User: The target is a type II toxin-antitoxin system YafQ family toxin from Bacteroidota.

Target sequence: MTPLRKSETETPLHTNLSTIFYQASAVKYRIETPASFTKALKRCLKRGLKYENFEYVVKMLAKSGNLPPKYRQHKLSGKYDGLWECHIQPDWLLIWRQDDEKLVLVMINTGSHSDLF

Starting antibody Fv, numbered sequentially along each chain: VH: QVQLVQSGAEVKKPGASVKVSCETSGYLFHINAISWVRQAPGHGLEWMGWIVILVGIPNYAQKLQGRVTMTTDTSTSTAYMELRSLRSDDTAVYYCARISQKPLLKSYWGQGTLVTVSS VL: DIQMTQSPSSVSASVGDRVTITCRASQGIDNELAWFQHKPGKAPKLLIYAASNLDSGVPSRFSGSGSGTDFTLTISSLQPEDFATYYCQQYYSYRRTFGQGTRLEIK

Reply: Every structure and every effect on binding here comes from computation, not experiment.

User: VH I31 lies against target V58 and makes a backbone hydrogen bond to Y51, while VH N32 hydrogen-bonds to target K59. Before I put VH I31→F/N32→R on the order sheet, does it hurt binding?

Reply: Yes, predicted binding suffers. The phenylalanine keeps the old contacts and adds target I31, T33 and F54, but the arginine loses the K59 bond and only grazes Y51 and E55. The pose shifts, perhaps to accommodate the extra bulk.

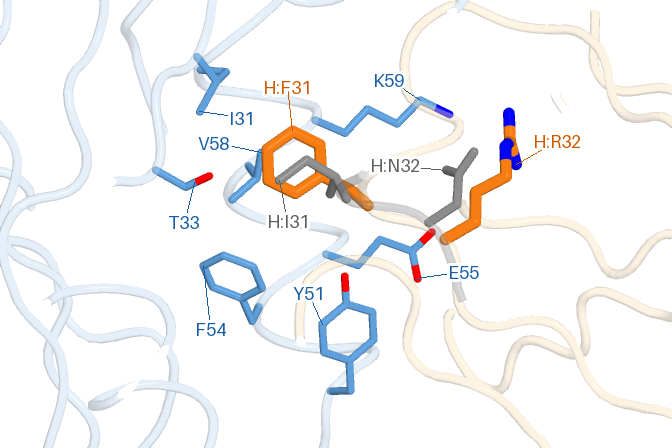
VH I31→F/N32→R near target Y51, F54, V58 and K59, with old side chains gray, new ones orange and target residues blue. These views use one predicted model apiece and draw its polar contacts as dashes; the text counts only contacts that most of the models share.

User: VH V55 sits against target T38, L41 and K42, and VL Y94 brushes target L45. After VH V55→N/VL Y94→T, how well does the antibody bind?

Reply: Probably far less well, and no reliable pose is predicted. A polar amide may be a poor substitute for valine against this partly hydrophobic helix face.

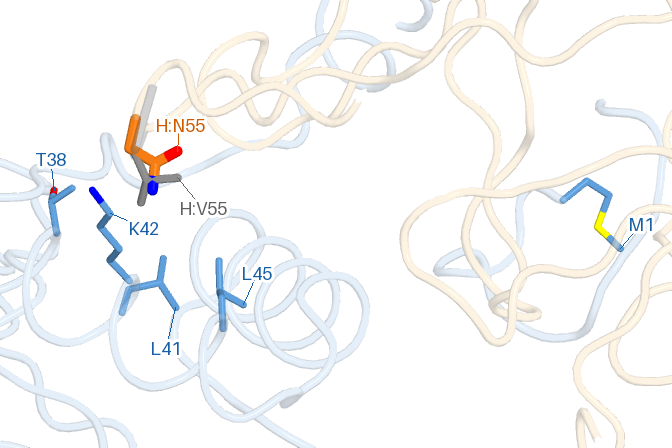
VH V55→N with target T38, L41, K42 and L45.

User: Suppose I introduce VH V55→E/L105→I, changing that same valine and a leucine resting on target Y56 and K59. What happens to binding?

Reply: Predicted binding falls sharply, with no dependable pose. Despite target K42 nearby, burying a charge beside L41 could be costly, and isoleucine's branching may also fit poorly.

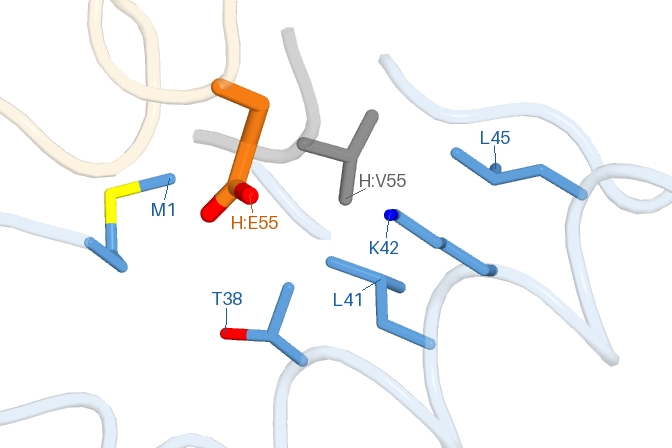
VH V55→E laid onto the parent's pose, with target T38, L41 and K42.

User: VH K106, next to that leucine, has no steady target contact. Does VH L105→H/K106→E weaken or strengthen the grip?

Reply: It weakens it greatly in the prediction, leaving the pose uncertain. Histidine may lose leucine's nonpolar fit against target Y56 and K59, though the charge reversal could also matter.

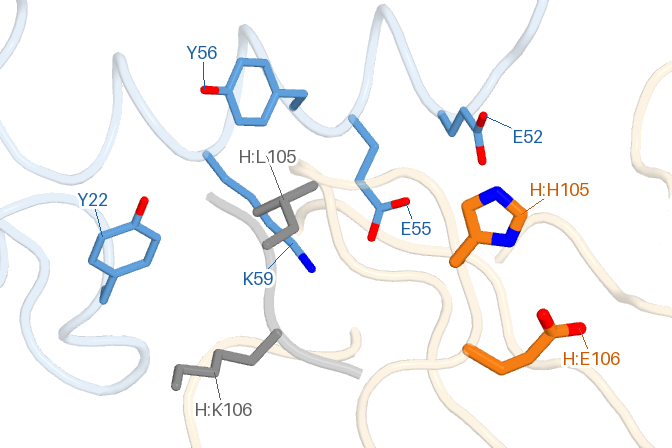
VH L105→H/K106→E laid onto the parent's pose, with target E55, Y56 and K59.

User: VH L54 nestles among target T33, L41 and F54. VH K102 hydrogen-bonds to target N53 and lies along it and Y56. Does VH L54→W/K102→R improve recognition?

Reply: No, predicted recognition is much worse, and no trustworthy pose emerges. Tryptophan may be too large for the leucine's niche, but its effect cannot be separated from the arginine's.

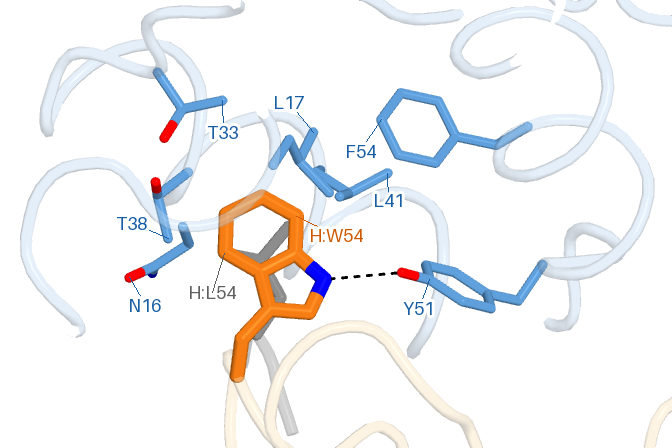
VH L54→W with target T33, L41 and F54.

User: VH L104 contacts target Y56, and VL E32 forms a salt bridge with target K50. Imagine a variant differing only by VH L104→G/VL E32→D. How would its affinity compare?

Reply: Predicted affinity is far lower, without a credible pose. Aspartate keeps the charge but may be too short to reach target K50 well. The glycine's share is unclear from this pair.

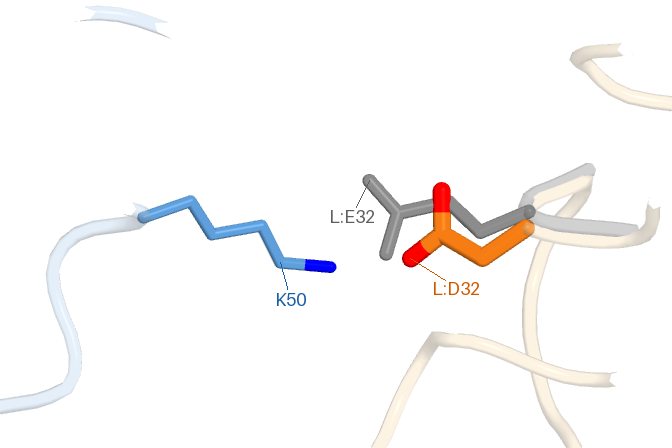
VL E32→D laid onto the parent's pose, with target K50.

User: VH H30 hydrogen-bonds to the backbone of target I31, and VH L105 rests on target Y56 and K59. Would VH H30→R/L105→K hurt binding?

Reply: Yes, predicted binding suffers badly, and the antibody has no settled placement. The lysine could bring a positive charge against target K59, while arginine may not reproduce histidine's bond.

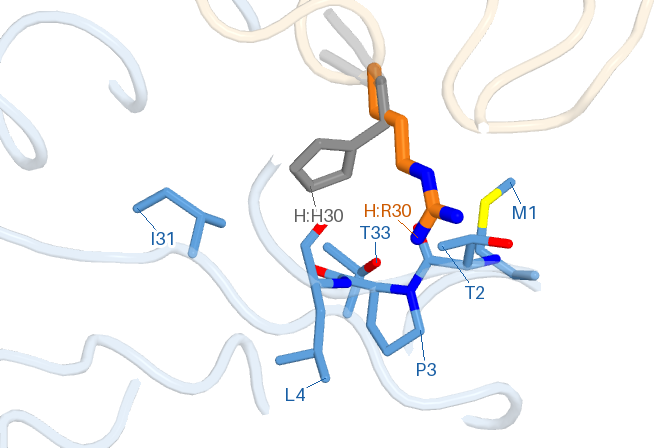
VH H30→R laid onto the parent's pose, with target I31 and T33.

User: VH W50 grazes target Y51. VH R98 forms a salt bridge with target E55 but sits near the like-charged K59. How well does VH W50→V/R98→W bind?

Reply: Probably much less well, as the prediction settles on no pose. Losing the salt bridge may outweigh any relief from repulsion, and exchanging such different sizes could disturb the antibody's loops.

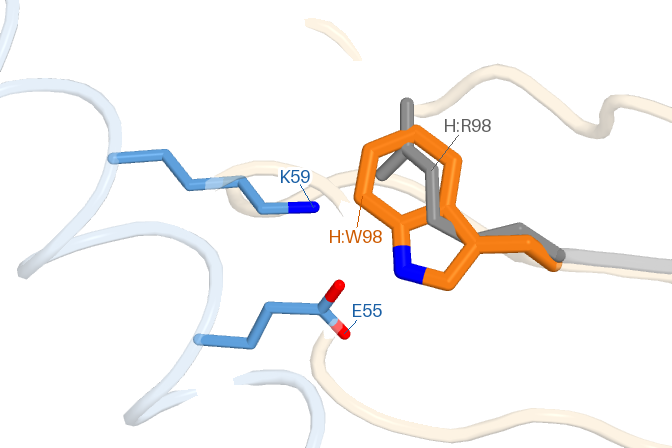
VH R98→W laid onto the parent's pose, with target E55 and K59.

User: VH L54 contacts target T33, L41 and F54, and the VL Y91 backbone hydrogen-bonds to target K50. What happens with VH L54→V/VL Y91→L?

Reply: Predicted binding drops steeply, again with an uncertain pose. Valine may underfill a niche that tryptophan may overfill, suggesting a need for leucine's size, though both variants carry a second mutation.

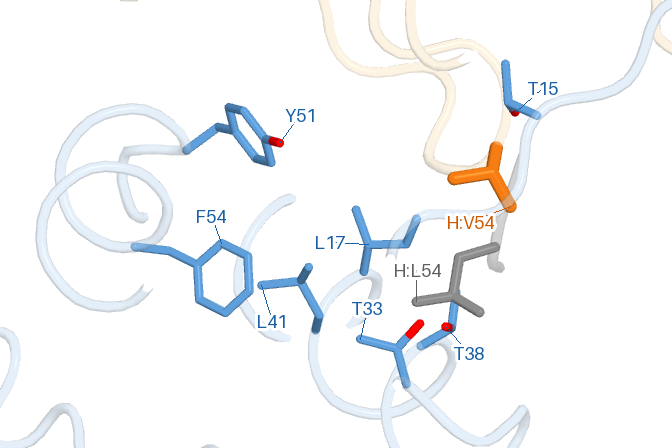
VH L54→V with target T33, L41 and F54.

User: VH Y27 leans on target A24 and V27, and VH V55 on target T38, L41 and K42. Does VH Y27→P/V55→N weaken or strengthen the grip?

Reply: It is predicted to weaken it greatly, with no reliable pose. Proline removes the aromatic ring and may distort the loop. Every polar replacement of VH V55 so far accompanies a large loss, hinting that it needs to stay nonpolar.

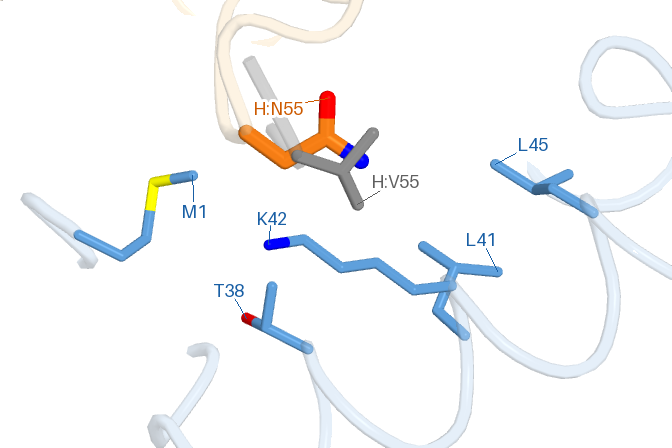
VH V55→N laid onto the parent's pose, with target T38, L41 and K42.

User: VH N32 hydrogen-bonds to target K59, and VH L104 contacts target Y56. Does VH N32→S/L104→G improve recognition?

Reply: Yes, predicted recognition improves greatly, and this variant becomes the parent sequence. Serine keeps the K59 bond, and the glycine backbone bonds to target K63. VH K102 gains contact with target E52, while VL Y91 loses its K50 bond.

Smaller residues may let the loops settle closer. Since the glycine also appears in the much poorer variant with VL E32→D, its value may depend on its partner, or the aspartate may explain that loss.

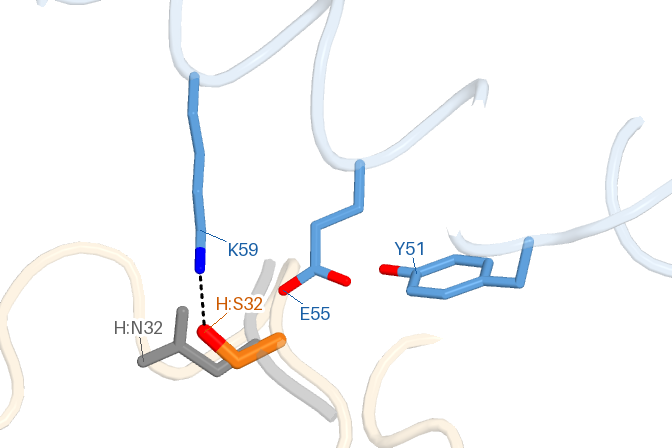
VH N32→S with target Y51, E55 and K59.

User: VH K102 now touches target E52 and Y56 and bonds to N53. VL Y94 lies against target K50 and bonds to the L49 backbone. How would affinity compare with VH K102→R/VL Y94→G?

Reply: Predicted affinity is lower than the parent's. Arginine keeps target N53 and Y56 but loses E52, and glycine makes no steady contact. Either loss could contribute.

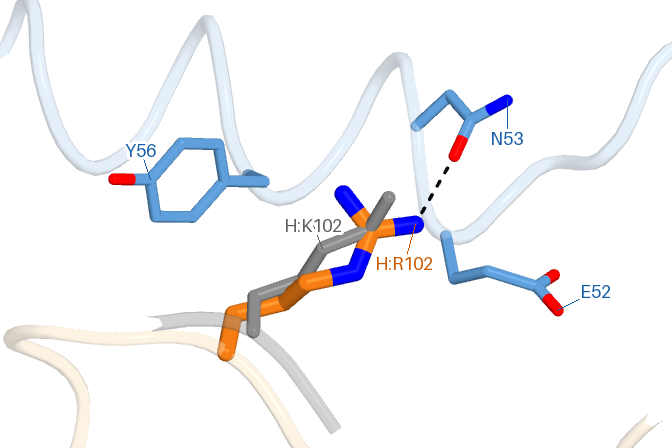
VH K102→R with target E52, N53 and Y56.

User: VH V52 touches target Y51, while VH Q101 has no steady target contact. Before I order VH V52→A/Q101→Y, does it hurt binding?

Reply: No, it is predicted to help, and both mutations join the parent sequence. Alanine still touches target Y51, and the new tyrosine makes no steady contact. VH W50 gains contact with Y51 and VH V55 with target L45, while VH I57 eases off target K42 and VH K102 off E52. The smaller alanine may let Y51 sit more snugly, though the tyrosine could act indirectly.

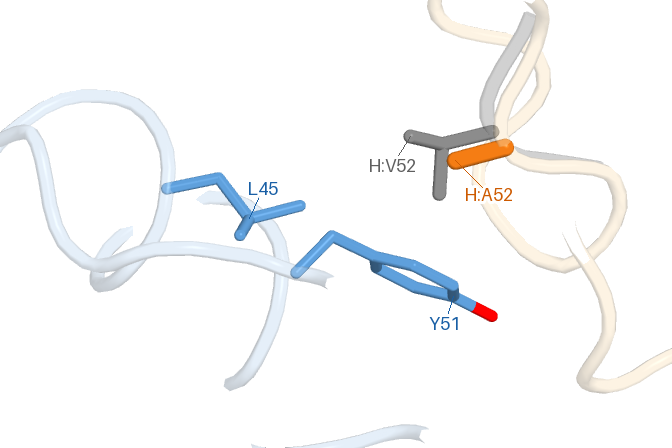
VH V52→A with target L45 and Y51.

User: The VH A33 backbone hydrogen-bonds to target E55, and VL Y94 has no steady contact in this parent. After VH A33→S/VL Y94→R, how well does it bind?

Reply: Probably better than before, so both mutations are carried forward. Serine hydrogen-bonds to target E55, and a small hydroxyl plausibly suits that carboxylate. The arginine has no steady contact, so the contacts do not explain any part it plays.

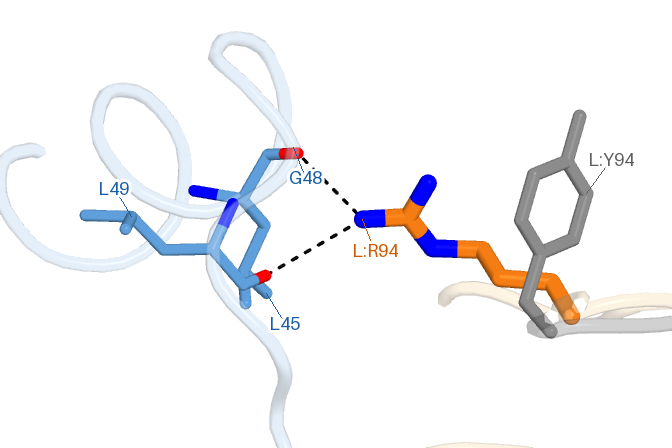
VL Y94→R with target L45, G48 and L49.

User: VH S32 bonds to target K59, and VH G104 now only skims target K63. What happens if I introduce VH S32→V/G104→Q?

Reply: Predicted binding decreases. Valine touches K59 without the hydrogen bond, and glutamine merely brushes target M60 and K63. VH L28 trades target V27 for I31, and VH I31 gains target I31 and E55. These gains apparently do not offset losing the hydroxyl or glycine's flexibility.

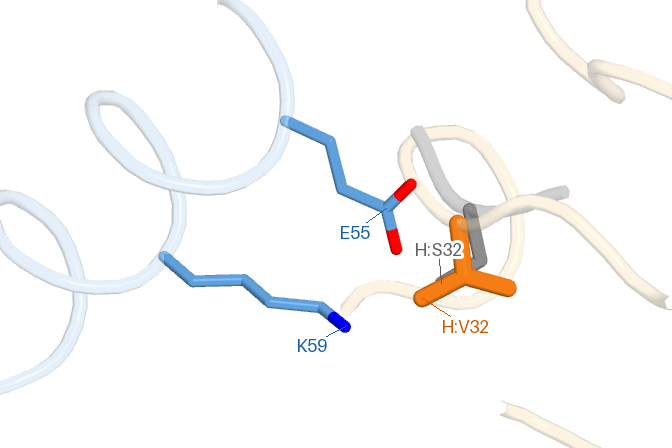
VH S32→V with target E55 and K59.

User: VH L28 rests on target V27, K59 and A62, and VH S32 bonds to K59. Does VH L28→M/S32→F weaken or strengthen the grip?

Reply: The modelled grip weakens greatly. Methionine touches target I31 instead, and phenylalanine lies against E55 and K59 without the bond. VH I31 and S33 gain contacts, but VH Y27 loses target V27 and VH H30 loses its hold on target I31. The bulky ring may be displacing the loop.

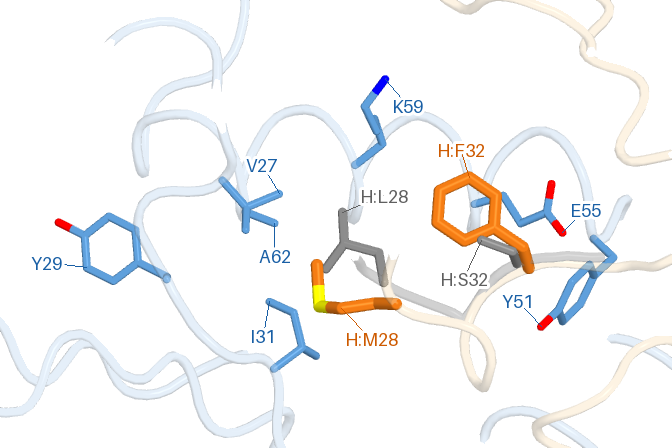
VH L28→M/S32→F with target V27, I31, E55, K59 and A62.

User: VH I57 only lightly touches target K42 and L45, and VH S32 still bonds to target K59. Does VH S32→T/I57→V improve recognition?

Reply: No, predicted recognition worsens. Threonine keeps the K59 bond, while valine makes no steady contact. The bond alone is evidently not enough: threonine's extra methyl may crowd the site, or isoleucine's light contacts may matter.

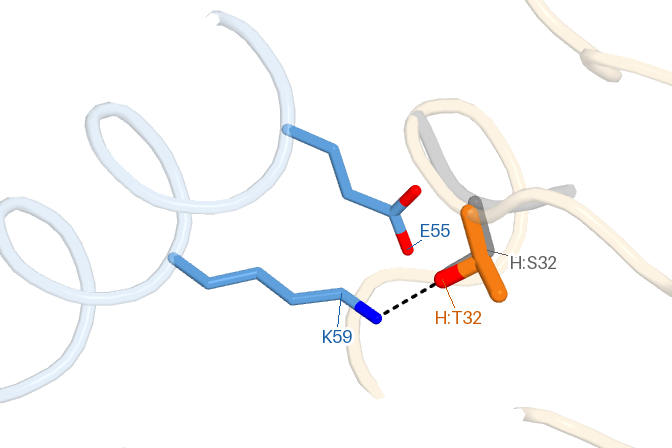
VH S32→T with target E55 and K59.

User: Which design is best overall?

Reply: It is the parent sequence carrying VH N32→S/A33→S/V52→A/Q101→Y/L104→G and VL Y94→R. It has a confident modelled interface and is predicted to bind far better than the start.

Its sequence is: VH: QVQLVQSGAEVKKPGASVKVSCETSGYLFHISSISWVRQAPGHGLEWMGWIAILVGIPNYAQKLQGRVTMTTDTSTSTAYMELRSLRSDDTAVYYCARISYKPGLKSYWGQGTLVTVSS VL: DIQMTQSPSSVSASVGDRVTITCRASQGIDNELAWFQHKPGKAPKLLIYAASNLDSGVPSRFSGSGSGTDFTLTISSLQPEDFATYYCQQYYSRRRTFGQGTRLEIK

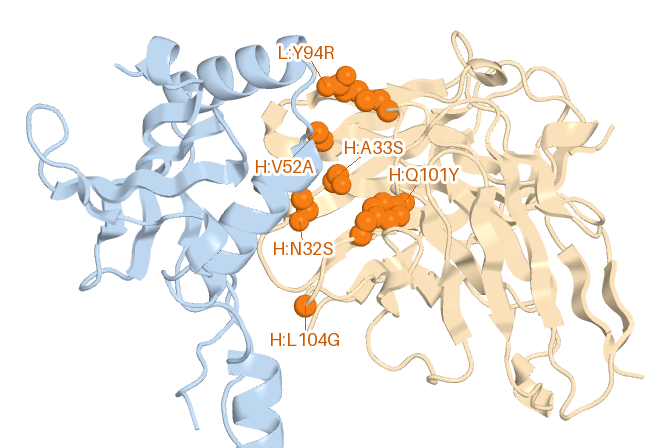
The whole final complex, with the target pale blue, the antibody pale orange and side chains that differ from the start as orange spheres.

User: What does this target want from a binder?

Reply: The predictions favor closely fitted nonpolar side chains, though paired mutations leave each position's role an inference. VH L54 meets target T33 and F54, VH V55 meets L41, K42 and L45, and VH L105 meets Y56 and K59. VH Y27, L28 and I31 cover target V27, V58 and A62, while VH W50 and a small A52 accommodate target Y51.

On the polar side, they favor serines at VH 32 and 33 for target K59 and E55, VH H30 for the target I31 backbone, and VH K102 for target N53. VL E32 and R96 supply opposite charges for target K50 and E52, and glycine suits VH 104 alongside VH S32.

They argue against polar residues at VH 55, anything larger than serine at VH 32, resizing VH L54, replacing VH L105 and shortening VL E32.